Mutations in a minibinder against a DUF5615 family PIN-like protein

The target was a DUF5615 family PIN-like protein from an Armatimonadota bacterium.

Target sequence: MLRYLLDEHLSPAVASGITTRRPDIPVVALRDWQAGAFLGAADETILAAAHADRRSLVTFDLRTVPALLRVWIESGSVHGGVVFVHARTLAPENVGGLVHALIGLWDAEHALDWTDRVVYLSR

Starting binder: QSSNFQIRLPKEDVKILSKARKSIPPESAKKIKEIYKKYKESDSGFVSTISLSKEQYLYILEQLQ

All structures and changes in binding described here were predicted by computer, and none was measured experimentally.

The first round changed L to V at position 58, in the binder's third helix, where leucine lay against target residues R70, I73 and E74. The V58 form was predicted to grip the target far less tightly, so the starting design remained the baseline. Valine still reached R70 and E74 but not I73, suggesting that it was too short to cover this patch.

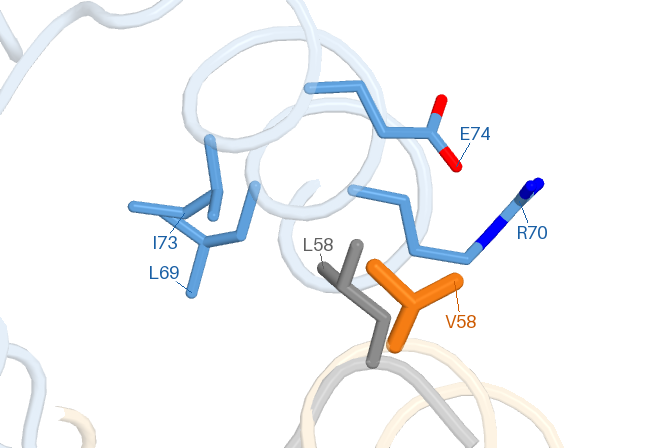
L to V at position 58 beside target L69, R70, I73 and E74, with the old side chain gray, the new one orange and target residues blue. Each close-up shows one of several predicted models, with close polar atoms joined by dashes; the text counts only contacts that most of the models share.

Round two combined L to K at position 9, I to V at position 16 and L to N at position 61. The original residues contacted target Y120, target R123, and target L69, V118 and Y120, respectively. As modeled, the set impaired binding. The binder shifted to a different pose, in which K9 and V16 had no lasting contacts and N61 only grazed target R70. Replacing two leucines with polar residues may have loosened the hydrophobic contact around Y120.

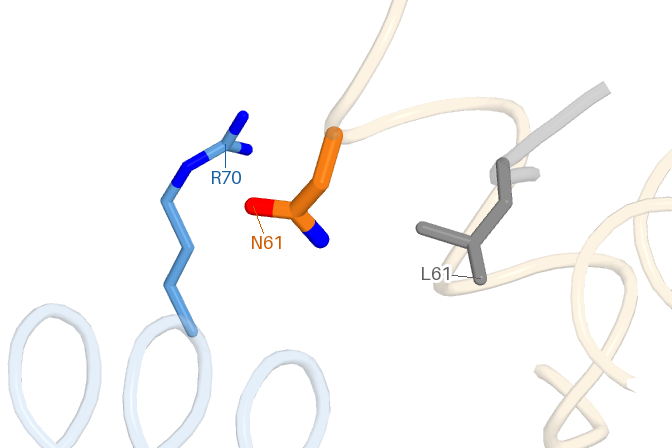
L to N at position 61 near target R70, with the old binder laid onto the new pose.

Round three changed R to K at position 8, I to T at position 60 and L to Y at position 61. In the binder's first strand, R8 formed a salt bridge with target E109, rested on V119 and made backbone hydrogen bonds with V118 and Y120. Binder I60 only brushed target Y120, next to the hydrophobic contacts of L61. These mutations were predicted to leave a much poorer binder. No reliable pose emerged, and the loss could not be assigned to any one of them.

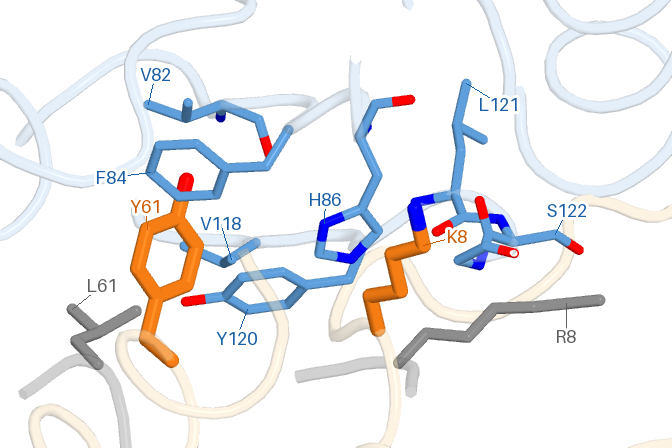
L to Y at position 61 and R to K at position 8, laid onto the earlier pose near target F84, H86, V118 and Y120.

Round four changed I to K at position 16, in the binder's first helix, where isoleucine lay against target R123. The variant was expected to bind more strongly and became the baseline. K16 made only glancing contact with target H86, while binder E12 and D13 both lost contact with R123, including the D13 salt bridge. These contacts did not explain the gain, although lysine may suit a partly exposed site better than isoleucine.

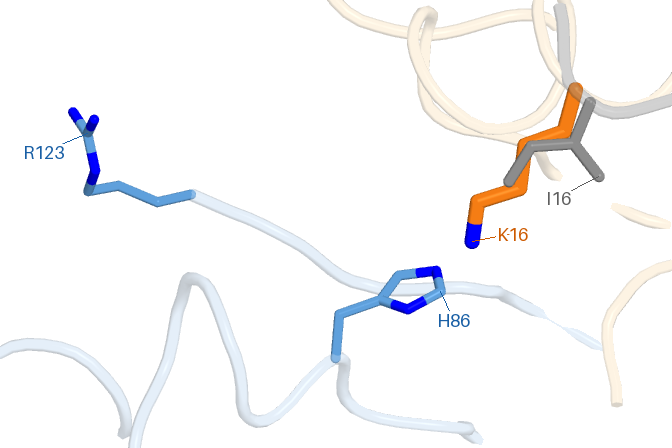
I to K at position 16, with target H86 and R123.

Round five repeated L to V at position 58 on the new baseline, where leucine still met target R70, I73 and E74. This form was predicted to hold the target less tightly. Valine again missed I73. Binder L61, E62 and Q65 made new contacts with target R70, but E62 lost its salt bridge there, and the rearrangement apparently could not compensate for the shorter side chain.

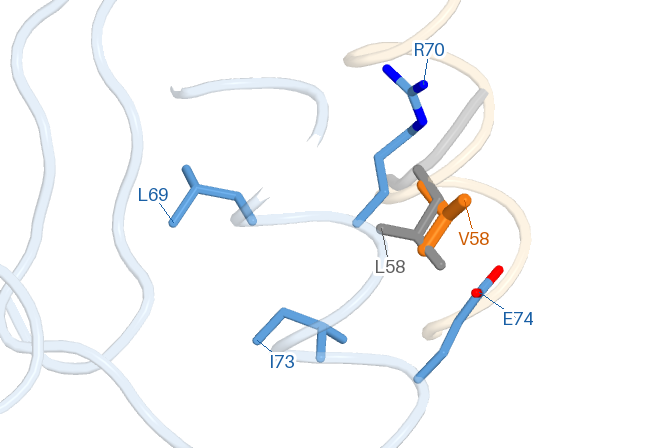
L to V at position 58, with target L69, R70, I73 and E74.

Round six changed R to W at position 8, replacing the binder's salt-bridge partner for target E109. In the model, this severely impaired binding. Tryptophan kept the backbone hydrogen bonds and lay against target L105 and V119, but left E109. A larger nonpolar surface seemed a poor substitute for the charge pair.

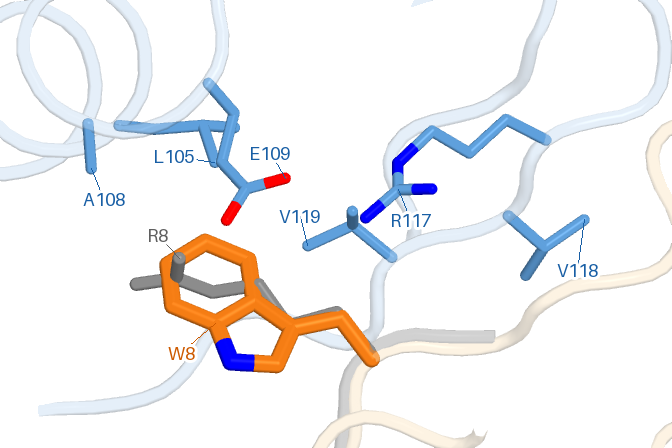
R to W at position 8, with target L105, E109, V118 and V119.

Round seven changed F to L at position 5, a binder loop residue resting on target I73 and D116. Binding was predicted to be essentially unchanged, and the baseline was retained. Leucine kept only the D116 contact, while binder N4 gained hydrogen bonds to the backbone of target D113 and T115. These may have offset the loss of I73.

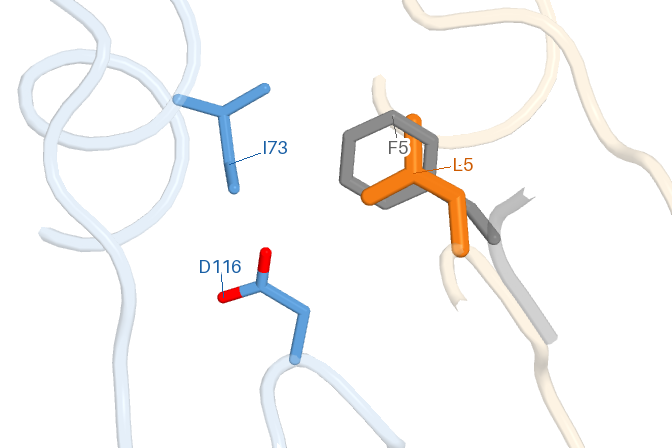
F to L at position 5, with target I73 and D116.

Round eight combined Q to L at position 6, K to R at position 54 and L to Y at position 58. Binder Q6 hydrogen-bonded to target R117 and the V118 backbone, while K54 and L58 both touched target I73. Binding was expected to be far weaker than the baseline's, and the model found no dependable pose. Losing the glutamine's side-chain hydrogen bond and crowding I73 with larger residues were both plausible causes.

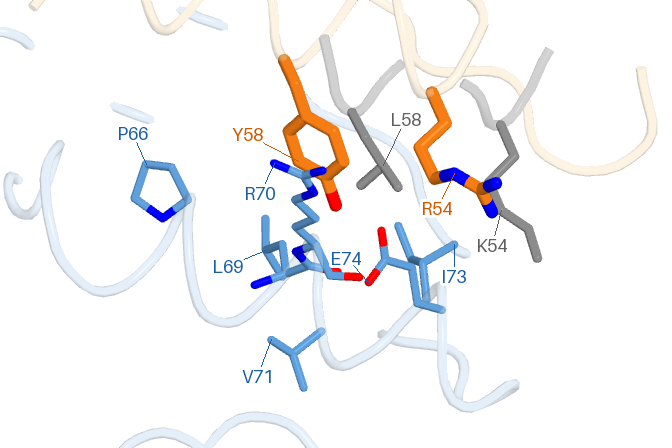
L to Y at position 58 and K to R at position 54, near target R70, I73 and E74.

Round nine changed D to N at position 13, where the binder's aspartate touched and hydrogen-bonded to target H86. The N13 form had a weaker predicted grip. Asparagine lay against target Y120 and no longer engaged H86. Because the two side chains are similar in size, the histidine probably favored the charged hydrogen-bond acceptor.

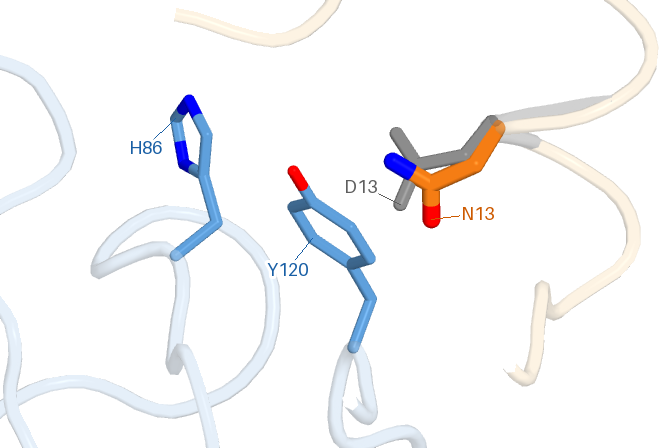
D to N at position 13, with target H86 and Y120.

Round ten changed R to I at position 8, where arginine paired with target E109 and lay on V119. The mutation appeared to impair modeled binding greatly. Isoleucine touched both residues and kept the backbone hydrogen bonds, but could not form the salt bridge. Together with the tryptophan result, this pointed to the charge pair as the arginine's key contribution.

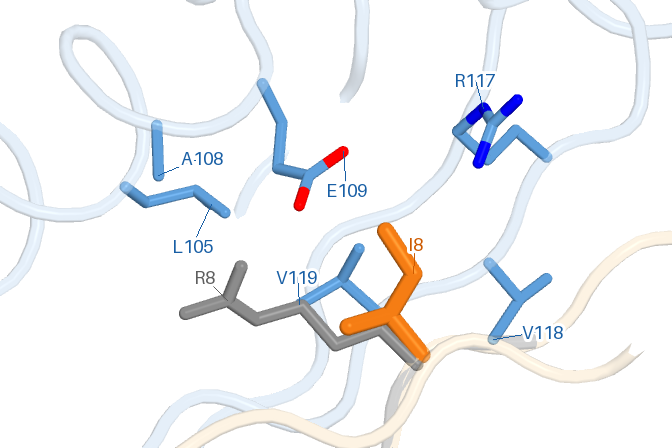
R to I at position 8, with target L105, E109, V118 and V119.

Round eleven combined L to Y at position 9, K to L at position 16 and K to Y at position 54. Binder L9 rested on target Y120, K16 skimmed H86, and K54 lay against I73. The prediction was for a much poorer binder, with no trustworthy pose. Either bulky tyrosine might have disturbed the fit, and the set also removed the previously favorable lysine at position 16.

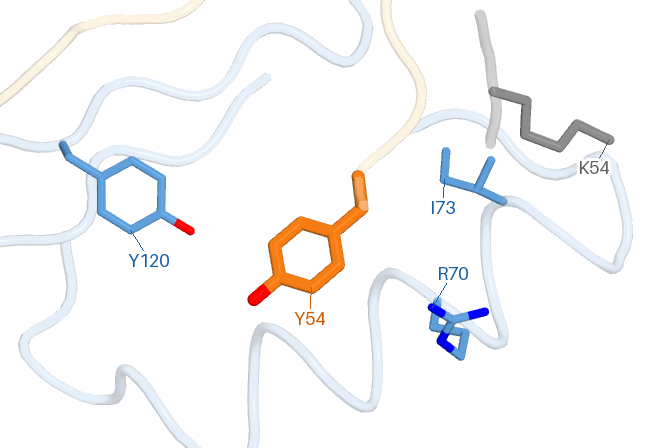
K to Y at position 54, laid onto the earlier pose near target R70, I73 and Y120.

Round twelve altered the binder's third helix with K to G at position 54, L to I at position 61 and E to D at position 62. K54 contacted target I73, L61 lay against L69, V118 and Y120, and E62 formed a salt bridge with R70. Much weaker binding was expected for this variant. G54 and D62 scarcely reached their former partners, and I61 moved to target P66. The helix seemed to have lost several holds at once, and glycine may also have destabilized it.

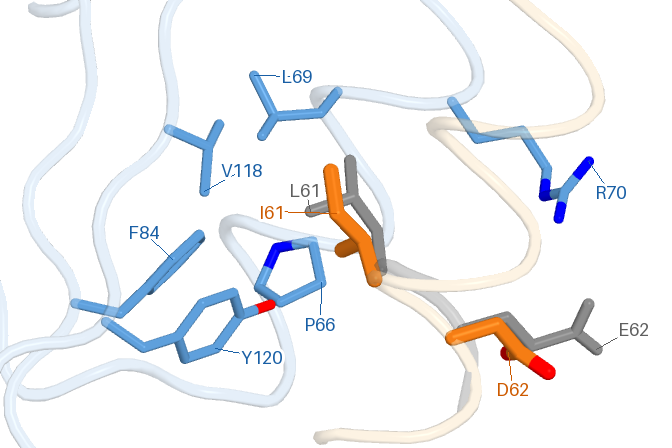
L to I at position 61 and E to D at position 62, with target P66, L69, R70, V118 and Y120.

Round thirteen changed only L to Y at position 9, the binder loop residue lying on target Y120. The Y9 form was predicted to grip far less tightly and had no reliable pose. The site probably could not accommodate a larger ring with a polar tip. This mutation alone could therefore have accounted for the result of round eleven.

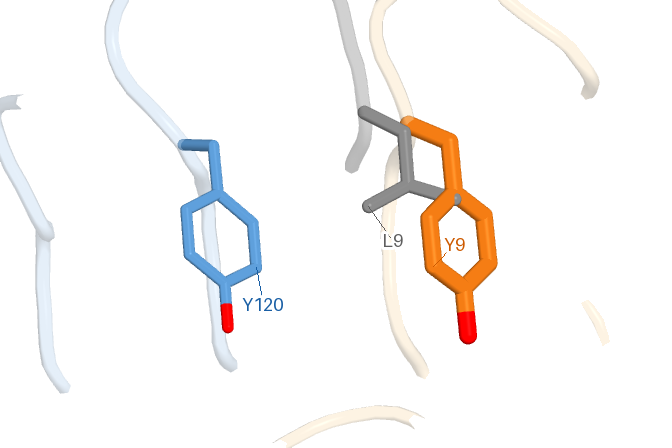
L to Y at position 9, with target Y120.

Round fourteen changed Y to V at position 57 in the binder's third helix. The tyrosine lay against target I73 and V118 and hydrogen-bonded to H79 and the D116 backbone. Modeled binding was severely impaired, and no convincing pose remained. Valine has neither the ring's reach nor its hydroxyl, so it presumably gave up both packing and hydrogen bonds.

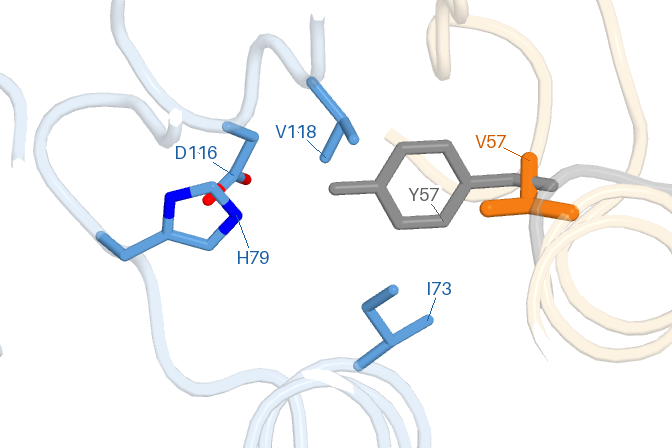
Y to V at position 57, with target I73, H79, D116 and V118.

Round fifteen changed E to Q at position 12, where the binder's glutamate only brushed target T89 and S122. The mutation was predicted to leave binding about the same and was not adopted. Glutamine made similarly faint contacts, now including H86, suggesting that charge mattered little at this peripheral site.

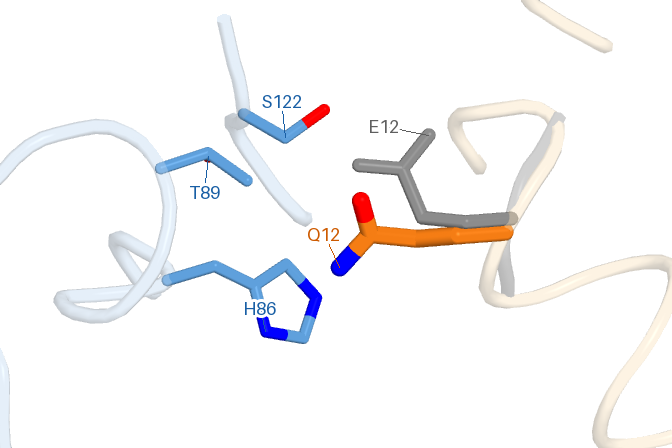
E to Q at position 12, with target H86, T89 and S122.

Round sixteen combined S to K at position 2, I to V at position 7 and P to G at position 10. Binder S2 had no persistent contact, I7 lay against target V118 and Y120, and P10 against Y120 and S122. Binding was expected to be stronger, and all three mutations entered the baseline. K2 formed a salt bridge with target D116 and a hydrogen bond to the T115 backbone, whereas V7 and G10 made only light contact. Binder K54 gained a hydrogen bond to the target I73 backbone. Binder L61 shifted from target Y120 toward R70, and E62 exchanged its R70 salt bridge for packing. The new charge pair was a plausible source of the gain, but none of the three mutations was tested alone.

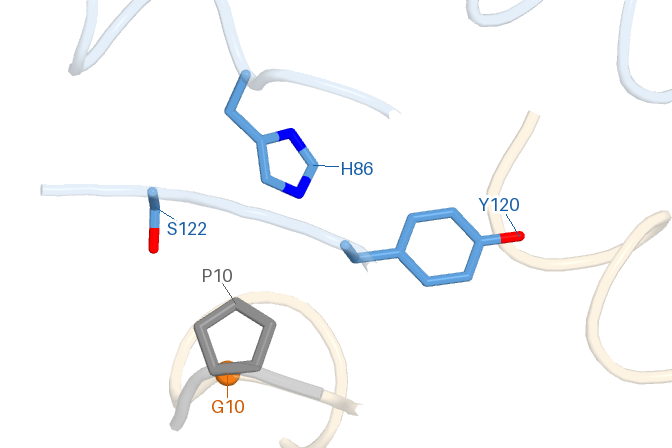
P to G at position 10, with target H86, Y120 and S122.

Round seventeen combined F to Y at position 5, G to D at position 45 and L to I at position 58. Binder F5 touched target I73 and D116, G45 had no regular partner, and L58 lay across R70, I73 and E74. This form was predicted to hold the target less tightly. Y5 and I58 kept their predecessors' contacts and D45 reached target R123, but hydrogen bonds from binder Q6 to target R117 and from binder S48 to target E109 disappeared. Their loss may explain the decline, though the responsible mutation was unclear.

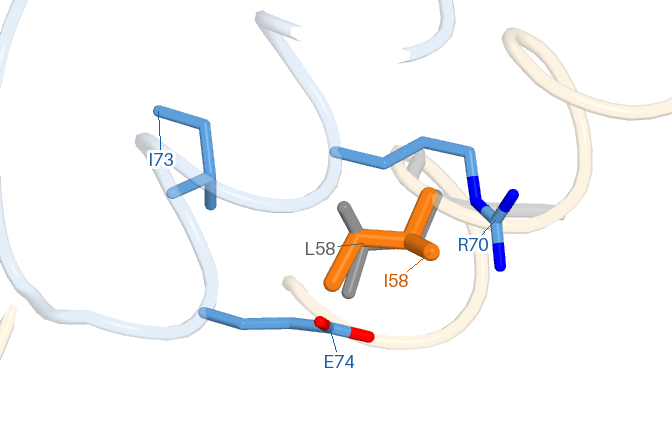
L to I at position 58, with target R70, I73 and E74.

Round eighteen changed F to N at position 5, removing the ring that rested on target I73 and D116. In the model, this greatly impaired binding. Asparagine only grazed D116, and binder K2 lost its contacts with target T115 and D116. Since leucine had been tolerated on an earlier baseline, a sizable hydrophobic residue here may have served to hold the binder's N-terminus against the target.

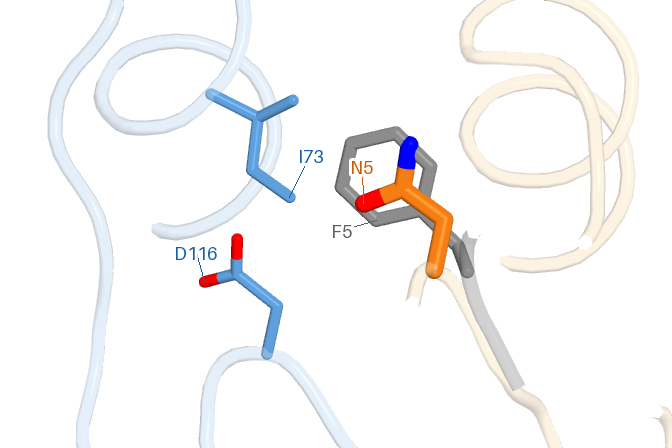
F to N at position 5, with target I73 and D116.

The best design was that of round sixteen, carrying K2, V7, G10 and the K16 from round four. It had a confidently modeled interface and was predicted to bind far better than the starting design.

Final binder: QKSNFQVRLGKEDVKKLSKARKSIPPESAKKIKEIYKKYKESDSGFVSTISLSKEQYLYILEQLQ

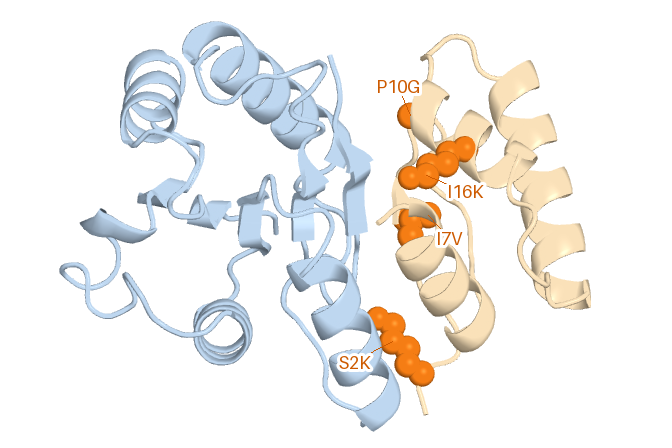
The final complex, with the target pale blue, the binder pale orange and side chains that differ from the start shown as orange spheres.

Overall, the predictions favored a binder that paired its first strand with the target backbone at V118 and Y120 and laid its third helix across target L69, R70 and I73. Along and beyond the strand, they favored arginine at binder position 8 for target E109, leucine at position 9 for Y120, and aspartate at position 13 for H86. On the helix, they favored tyrosine at position 57, which combined packing with hydrogen bonds, and leucine at position 58, which reached target I73. Leucine at position 61 also appeared worth keeping, though it was only changed in combinations.

Toward the edges, the predictions favored a hydrophobic residue at binder position 5, lysine over isoleucine at position 16, and possibly lysine at position 2 facing target D116. Position 12 accepted either glutamate or glutamine. The changes to avoid were nonpolar replacements at position 8, tyrosine at position 9, asparagine at position 5 or 13, and shortening of position 57 or 58 to valine.